The starting design is a 93-residue helical minibinder that lays its first two helices against an ArnR1-like winged helix-turn-helix domain-containing protein from Nitrososphaeraceae.

Target sequence: MGLFTKEELQRYGEKFLCGLYGQTGGSLDHSANSMEIFFKTISTGAYERPSYGYEATQAILRELESKGFVQTWNLDQEVRITSSGLDKCREICR

Starting design: SAINAIKKFAKWVIENKRKFTKAQLLIIVNYLKRVFEKLKEQAEEAGDEDKIEKYERAIEKAEEYLEKIDEVGEDEAPEKVEEFIEEMLDILN

Computed backbone of the complex, before any changes:
Amino acid sequence: MGLFTKEELQRYGEKFLCGLYGQTGGSLDHSANSMEIFFKTISTGAYERPSYGYEATQAILRELESKGFVQTWNLDQEVRITSSGLDKCREICR
Amino acid sequence: SAINAIKKFAKWVIENKRKFTKAQLLIIVNYLKRVFEKLKEQAEEAGDEDKIEKYERAIEKAEEYLEKIDEVGEDEAPEKVEEFIEEMLDILN
Repeated sequence: MGLFTKEELQRYGEKFLCGLYGQTGGSLDHSANSMEIFFKTISTGAYERPSYGYEATQAILRELESKGFVQTWNLDQEVRITSSGLDKCREICR
Repeated sequence: SAINAIKKFAKWVIENKRKFTKAQLLIIVNYLKRVFEKLKEQAEEAGDEDKIEKYERAIEKAEEYLEKIDEVGEDEAPEKVEEFIEEMLDILN
């Protein structure tokens, strides 16, 4: 069951990726905390579904991973941008 | 590790607890509950009874605090989340 429309998933994926880029400085060697990135970029105070955070983060990471923009570890709790993701960020994050 | 990621996230939440709405704090606690459920599933597959018990306790604590946070207003919610995180970190010790 889809948590996001196709358009939402693309938009949230770009927000997440740009947040990751900003937090790691574009490093290919440093990971970030997926929960922290999610809550810095996508979580809103108006969204009331209790499971939204975890399932939302999973959906976003799968989308970004399927496009080759990130790699994840440790139950998706750590995430690192790939060189392809970095190229995408240079296109969309300014 | 997933546990180290949880600890780092928990520290960040405490440092920023008053920057979140009550709704966001409920989402945070529920997020952590879901991660513990996945950790428990891994422990069950591995037959690691000590970890199963540990993660079950963390889940129960999260459920307790979801109720406690829901019962208080915006001004009190950050303190309840901090209480939860302190108890959760003690369980994970």

Binder F9, W12, I27, I28 and Y31 gather around target F39, with F9 and Y31 also reaching target M35. Along helix 2, binder N30 meets target P50, and R34, V35 and K38 lie against target Y54. The start of helix 1 sits by target N74 and Q77.

Every structure and effect described here is a computer prediction, not a measurement. Each variant is compared with the working design, the best so far, and all substitutions are in the binder.

## Variant 1

K to P at position 8 with I to G at position 28 ranks lower. Position 8 hardly engages the target, while glycine gives up most of the packing on target F39. Both new residues tend to destabilize helices, so either could be responsible.

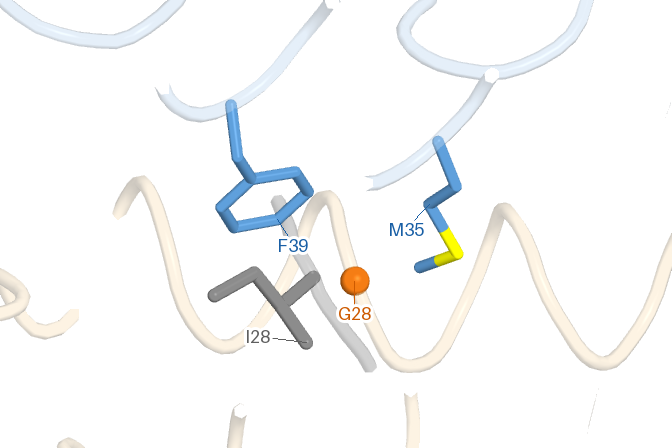
I to G at position 28 beside target M35 and F39, with the old side chain gray, the new orange and target residues blue. Dashes in these pictures mark polar contacts in a single prediction; the discussion ignores those that don't recur across predictions.

## Variant 2

I to P at position 6 plus F to L at position 9 is predicted to be harmful. Leucine keeps target M35 and adds N33, but no longer reaches E36 or F39. Proline meets target Q77, though it may strain helix 1.

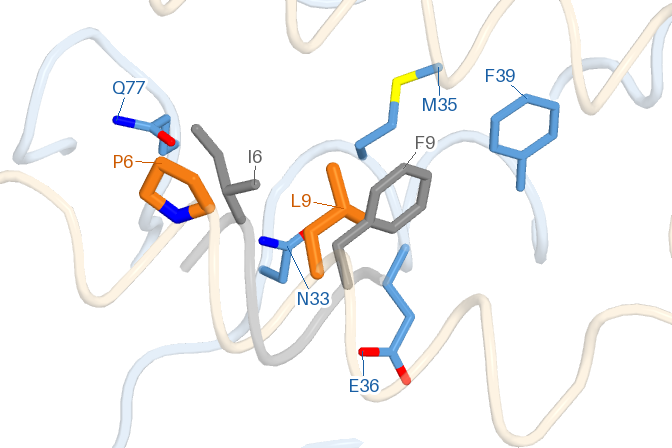
F to L at position 9 and I to P at position 6, near target M35, F39 and Q77.

## Variant 3

Y to L at position 31 and Q to V at position 42 together rank far worse. Leucine loses the ring's contacts with target F39 and T57, and valine only grazes target L75. Binder N30 also leaves target P50, suggesting a looser fit along helix 2.

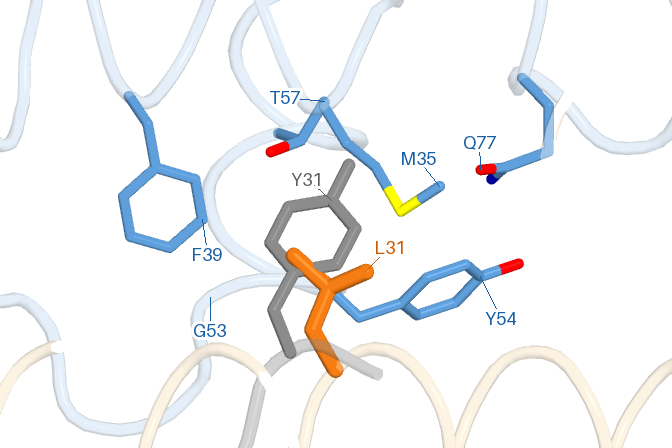
Y to L at position 31 among target M35, F39, Y54 and T57.

## Variant 4

S to Q at position 1 with R to Q at position 34 is predicted to be harmless, but is not kept. Binder Q34 still rests on target Y54. The salt bridge to target E55 and binder N30's hydrogen bond to target P50 both disappear, so neither seems essential.

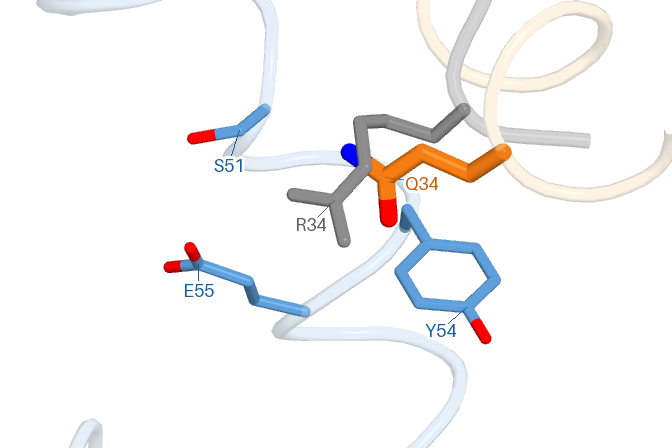
R to Q at position 34 beside target Y54 and E55.

## Variant 5

I to F at position 27 is expected to hurt. The ring keeps target F39 and adds F38, T44, Y47, P50 and G53. Binder N30 loses its hydrogen bond, but variant 4 tolerates that, so the contacts leave the decline unexplained.

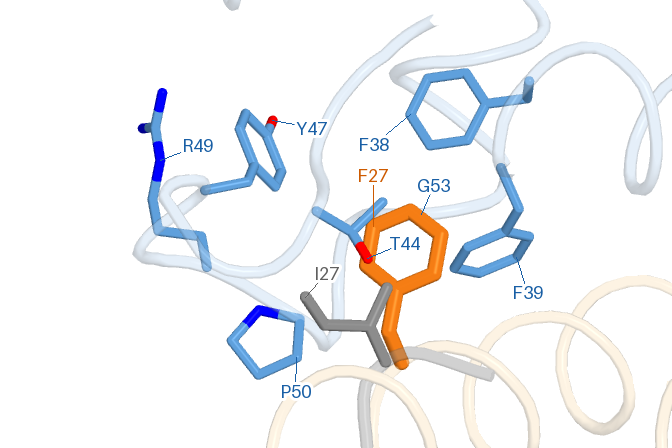
I to F at position 27 among target F39, Y47 and P50.

## Variant 6

Q to Y at position 24 leaves the ranking about level. Where glutamine touches target T44, tyrosine lies against target F39 and Y47 and hydrogen-bonds to the latter. The added contacts bring no clear benefit, and glutamine stays.

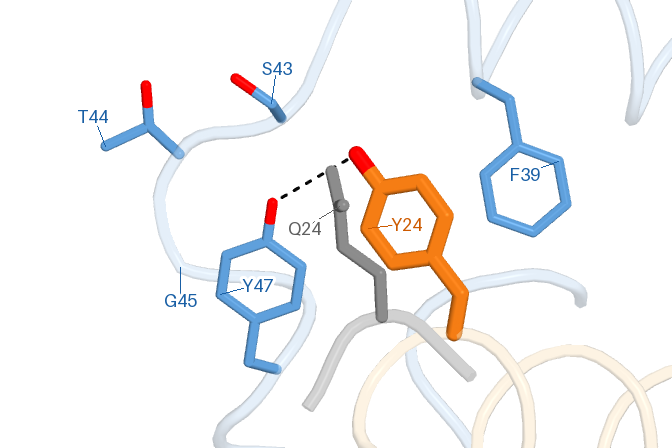
Q to Y at position 24 near target F39, T44 and Y47.

## Variant 7

With W to M at position 12 and I to Q at position 28, the design ranks much lower. Methionine retains target E36 and K40 but loses F39, while glutamine puts a polar amide against that same ring. Both plausibly erode its hydrophobic cover.

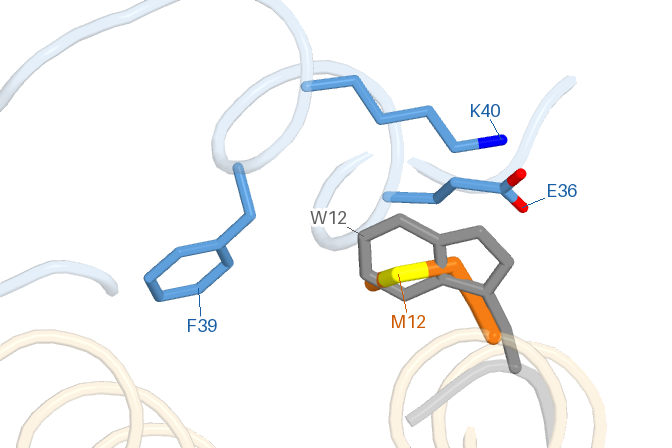
W to M at position 12 beside target E36, F39 and K40.

## Variant 8

V to T at position 35 plus K to Y at position 38 is predicted to be very harmful. Threonine only brushes target Y54 and Q77, where valine packs, and tyrosine keeps lysine's partners, target Y54 and L75. Added polarity at one site or bulk at the other may be the cause.

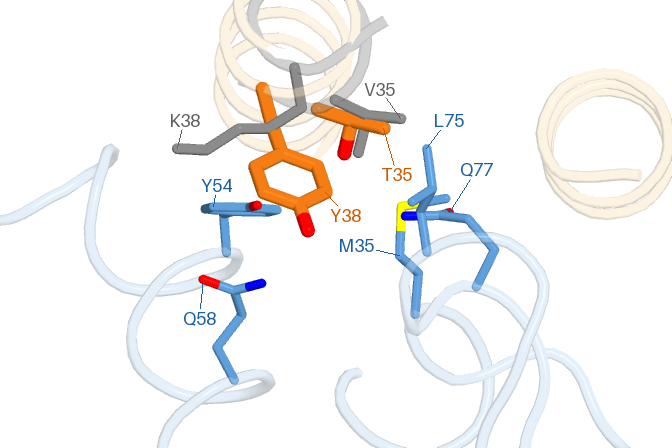
K to Y at position 38 and V to T at position 35, near target Y54, L75 and Q77.

## Variant 9

A to G at position 23 ranks about the same and is not adopted. Neither residue makes a consistent contact with the target, which fits the lack of effect.

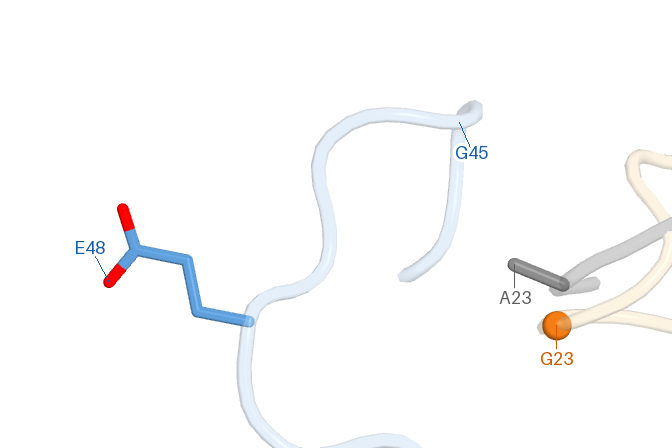
A to G at position 23, with target G45 and E48.

## Variant 10

N to D at position 30 ranks far higher and enters the working design. Aspartate gives up the hydrogen bond to the target P50 backbone and sits against both P50 and S51. These lie at the start of a target helix, where a negative charge is often favorable, which may explain the gain.

Nearby, binder F20 reaches target F39, and binder A23 and Q24 meet target Y47. Binder R34 loses its salt bridge, and V35 leaves target Y54.

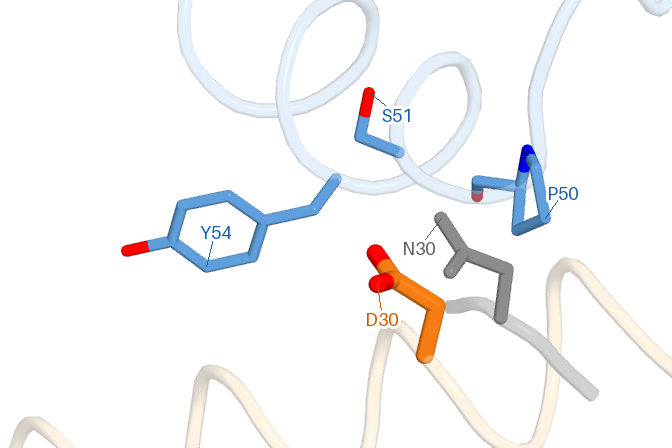
N to D at position 30 beside target P50, S51 and Y54.

## Variant 11

L to Y at position 39 ranks worse than the new working design. Tyrosine keeps target L75 and adds hydrogen bonds to N74 and Q77. However, binder A2 and I6 lose their backbone hydrogen bonds to that stretch, suggesting that the larger ring displaces helix 1.

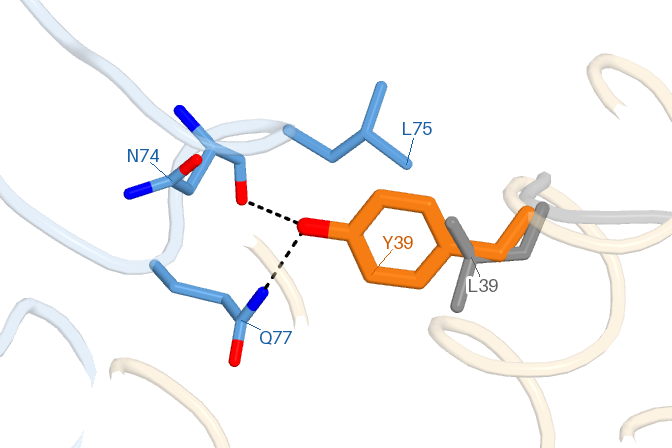
L to Y at position 39 near target N74, L75 and Q77.

## Variant 12

Pairing I to L at position 27 with Y to M at position 31 is expected to hurt. Leucine trades target P50 for G53, and methionine touches more target residues than tyrosine does. Binder A2 loses its backbone bonds to target N74 and Q77, perhaps outweighing that packing.

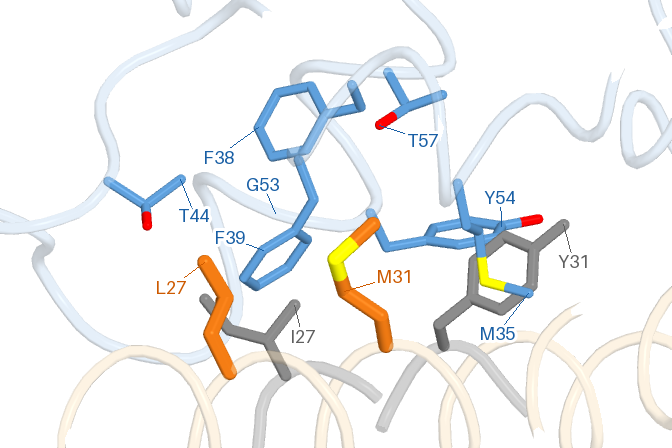
I to L at position 27 and Y to M at position 31, among target M35, F39, G53 and Y54.

## Variant 13

A to L at position 2 ranks far lower. Leucine packs against target N74, L75 and Q77, but alanine's two backbone hydrogen bonds vanish, as does binder I6's bond to target Q77. The longer side chain probably prevents a close approach.

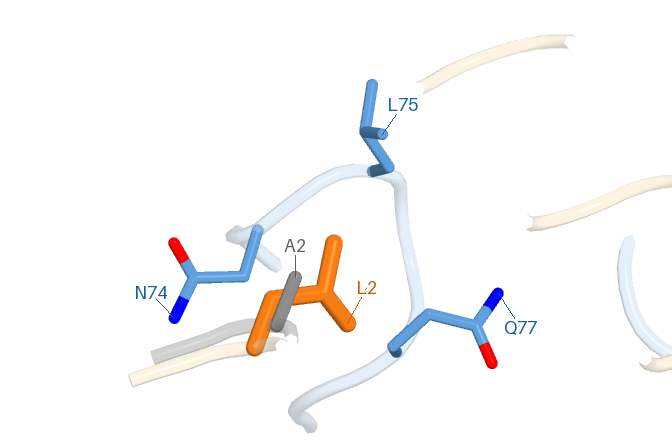
A to L at position 2 near target N74, L75 and Q77, with the old binder overlaid on the new pose.

## Variant 14

I to G at position 6 combined with F to Y at position 20 is predicted to be harmful. Glycine keeps the backbone bond to target Q77, and tyrosine stays on target F39. Contacts with target E78 and Y47 slip elsewhere, but no clear cause emerges.

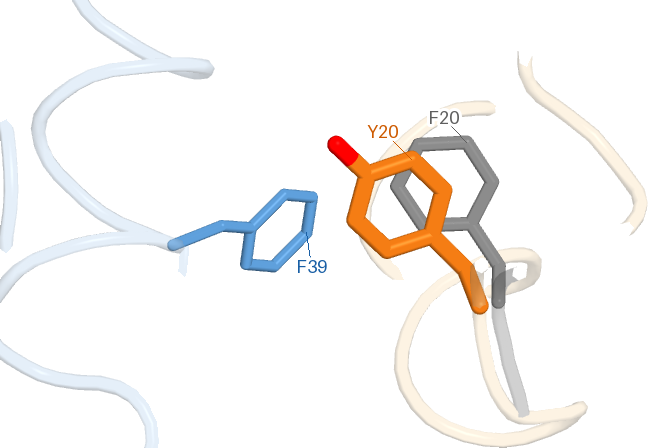
F to Y at position 20 beside target F39.

## Variant 15

L to I at position 26 with R to W at position 34 is expected to hurt badly. Isoleucine loses leucine's contact with target P50, while tryptophan remains on target Y54. Binder A23 and Q24 leave target Y47, and binder I6 loses its bond to target Q77, hinting at a wider shift.

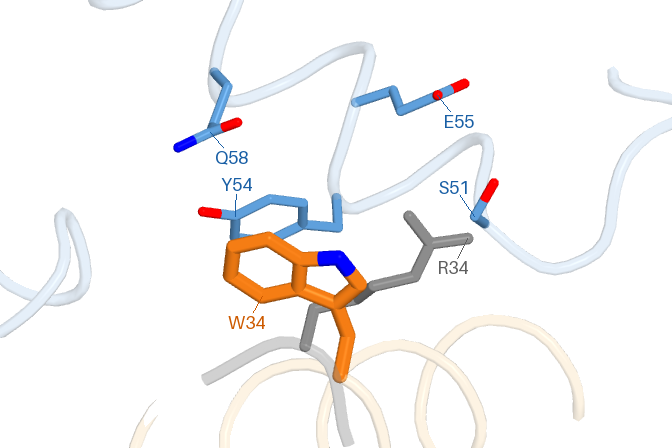
R to W at position 34 near target S51, Y54 and E55.

## Variant 16

S to T at position 1 is predicted to be harmless, and serine stays. Both form a backbone hydrogen bond to target N74, so the extra methyl group appears unimportant.

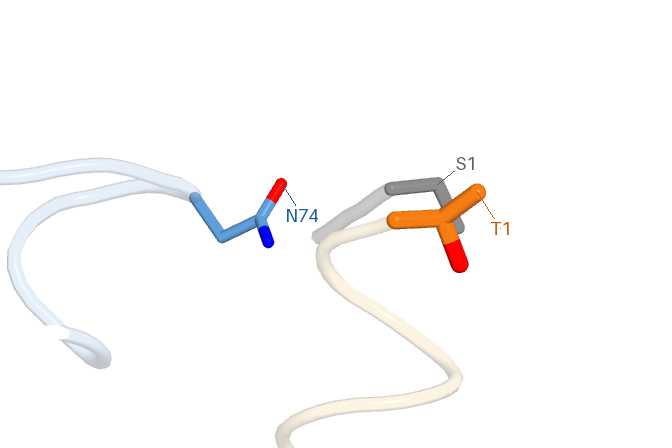
S to T at position 1 beside target N74.

## Variant 17

On its own, Y to N at position 31 ranks lower. Asparagine still touches target M35 and Y54, but binder A2 and I6 lose their backbone bonds. The aromatic ring may help set how both helices sit.

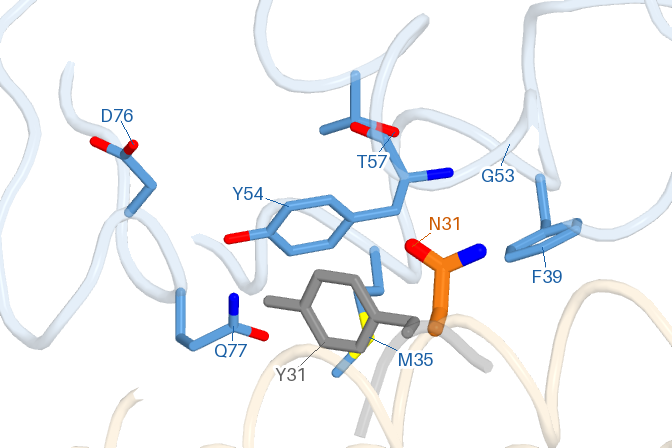
Y to N at position 31 among target M35, F39 and Y54.

## Variant 18

L to I at position 66 ranks worse. This helix 3 residue loses only a faint contact with target P50, yet binder A23 and Q24 come off target Y47. An indirect effect through the binder's own packing is plausible.

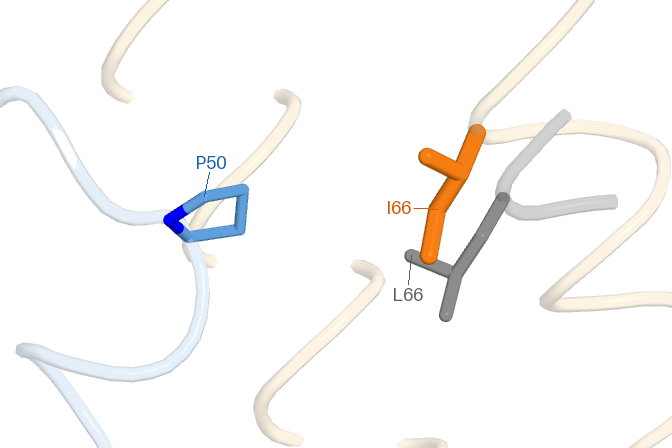
L to I at position 66, with target P50.

## Variant 19

A to P at position 2 plus Q to E at position 24 is expected to help, and both are kept. Proline, often comfortable at a helix start, retains packing on target N74 and L75 and the backbone bond to Q77, though not the one to N74. Glutamate keeps target F39, trades Y47 for G45 and hydrogen-bonds to S43, while binder T21 bonds to the target G45 backbone. Neither substitution can be credited separately.

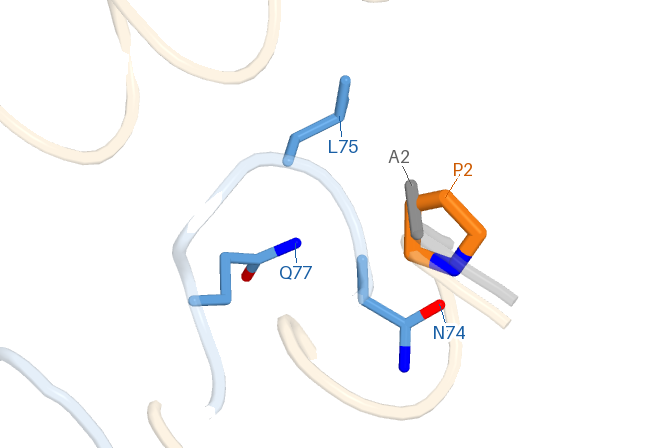
A to P at position 2 beside target N74, L75 and Q77.

## What this target wants

The best design carries P2, E24 and D30 and ranks far higher than the start, with a confidently predicted interface.

Final design: SPINAIKKFAKWVIENKRKFTKAELLIIVDYLKRVFEKLKEQAEEAGDEDKIEKYERAIEKAEEYLEKIDEVGEDEAPEKVEEFIEEMLDILN

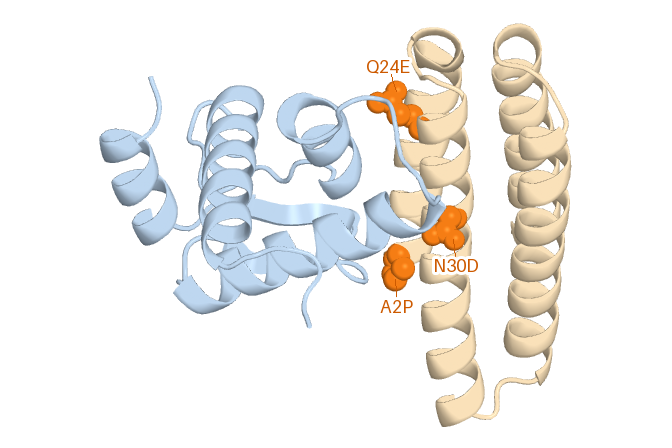
The final complex, with the target pale blue, the binder pale orange and side chains changed from the start as orange spheres.

The predictions most clearly favor aspartate at binder position 30, facing target P50 and S51. They also favor keeping the hydrophobic cover over target M35, F39 and Y54: aromatic rings at binder positions 9, 12, 20 and 31, and isoleucines at 27 and 28. Of these, only 27 and 31 are tested alone.

Around target N74, L75 and Q77, the preference is for a compact residue at binder position 2 and leucine at 39, apparently leaving room for backbone hydrogen bonds from helix 1. Glutamate at 24 is favored in combination with proline at 2, while positions 1 and 23 tolerate the substitutions tried.

The predictions argue against extra bulk at binder positions 2, 27 and 39, and against disturbing binder L66. Paired substitutions also caution against proline or glycine at 6, 8 and 28, polar residues at 28 and 35, and large aromatics at 34 and 38. More contacts alone are a poor guide, since several variants add them and still rank lower.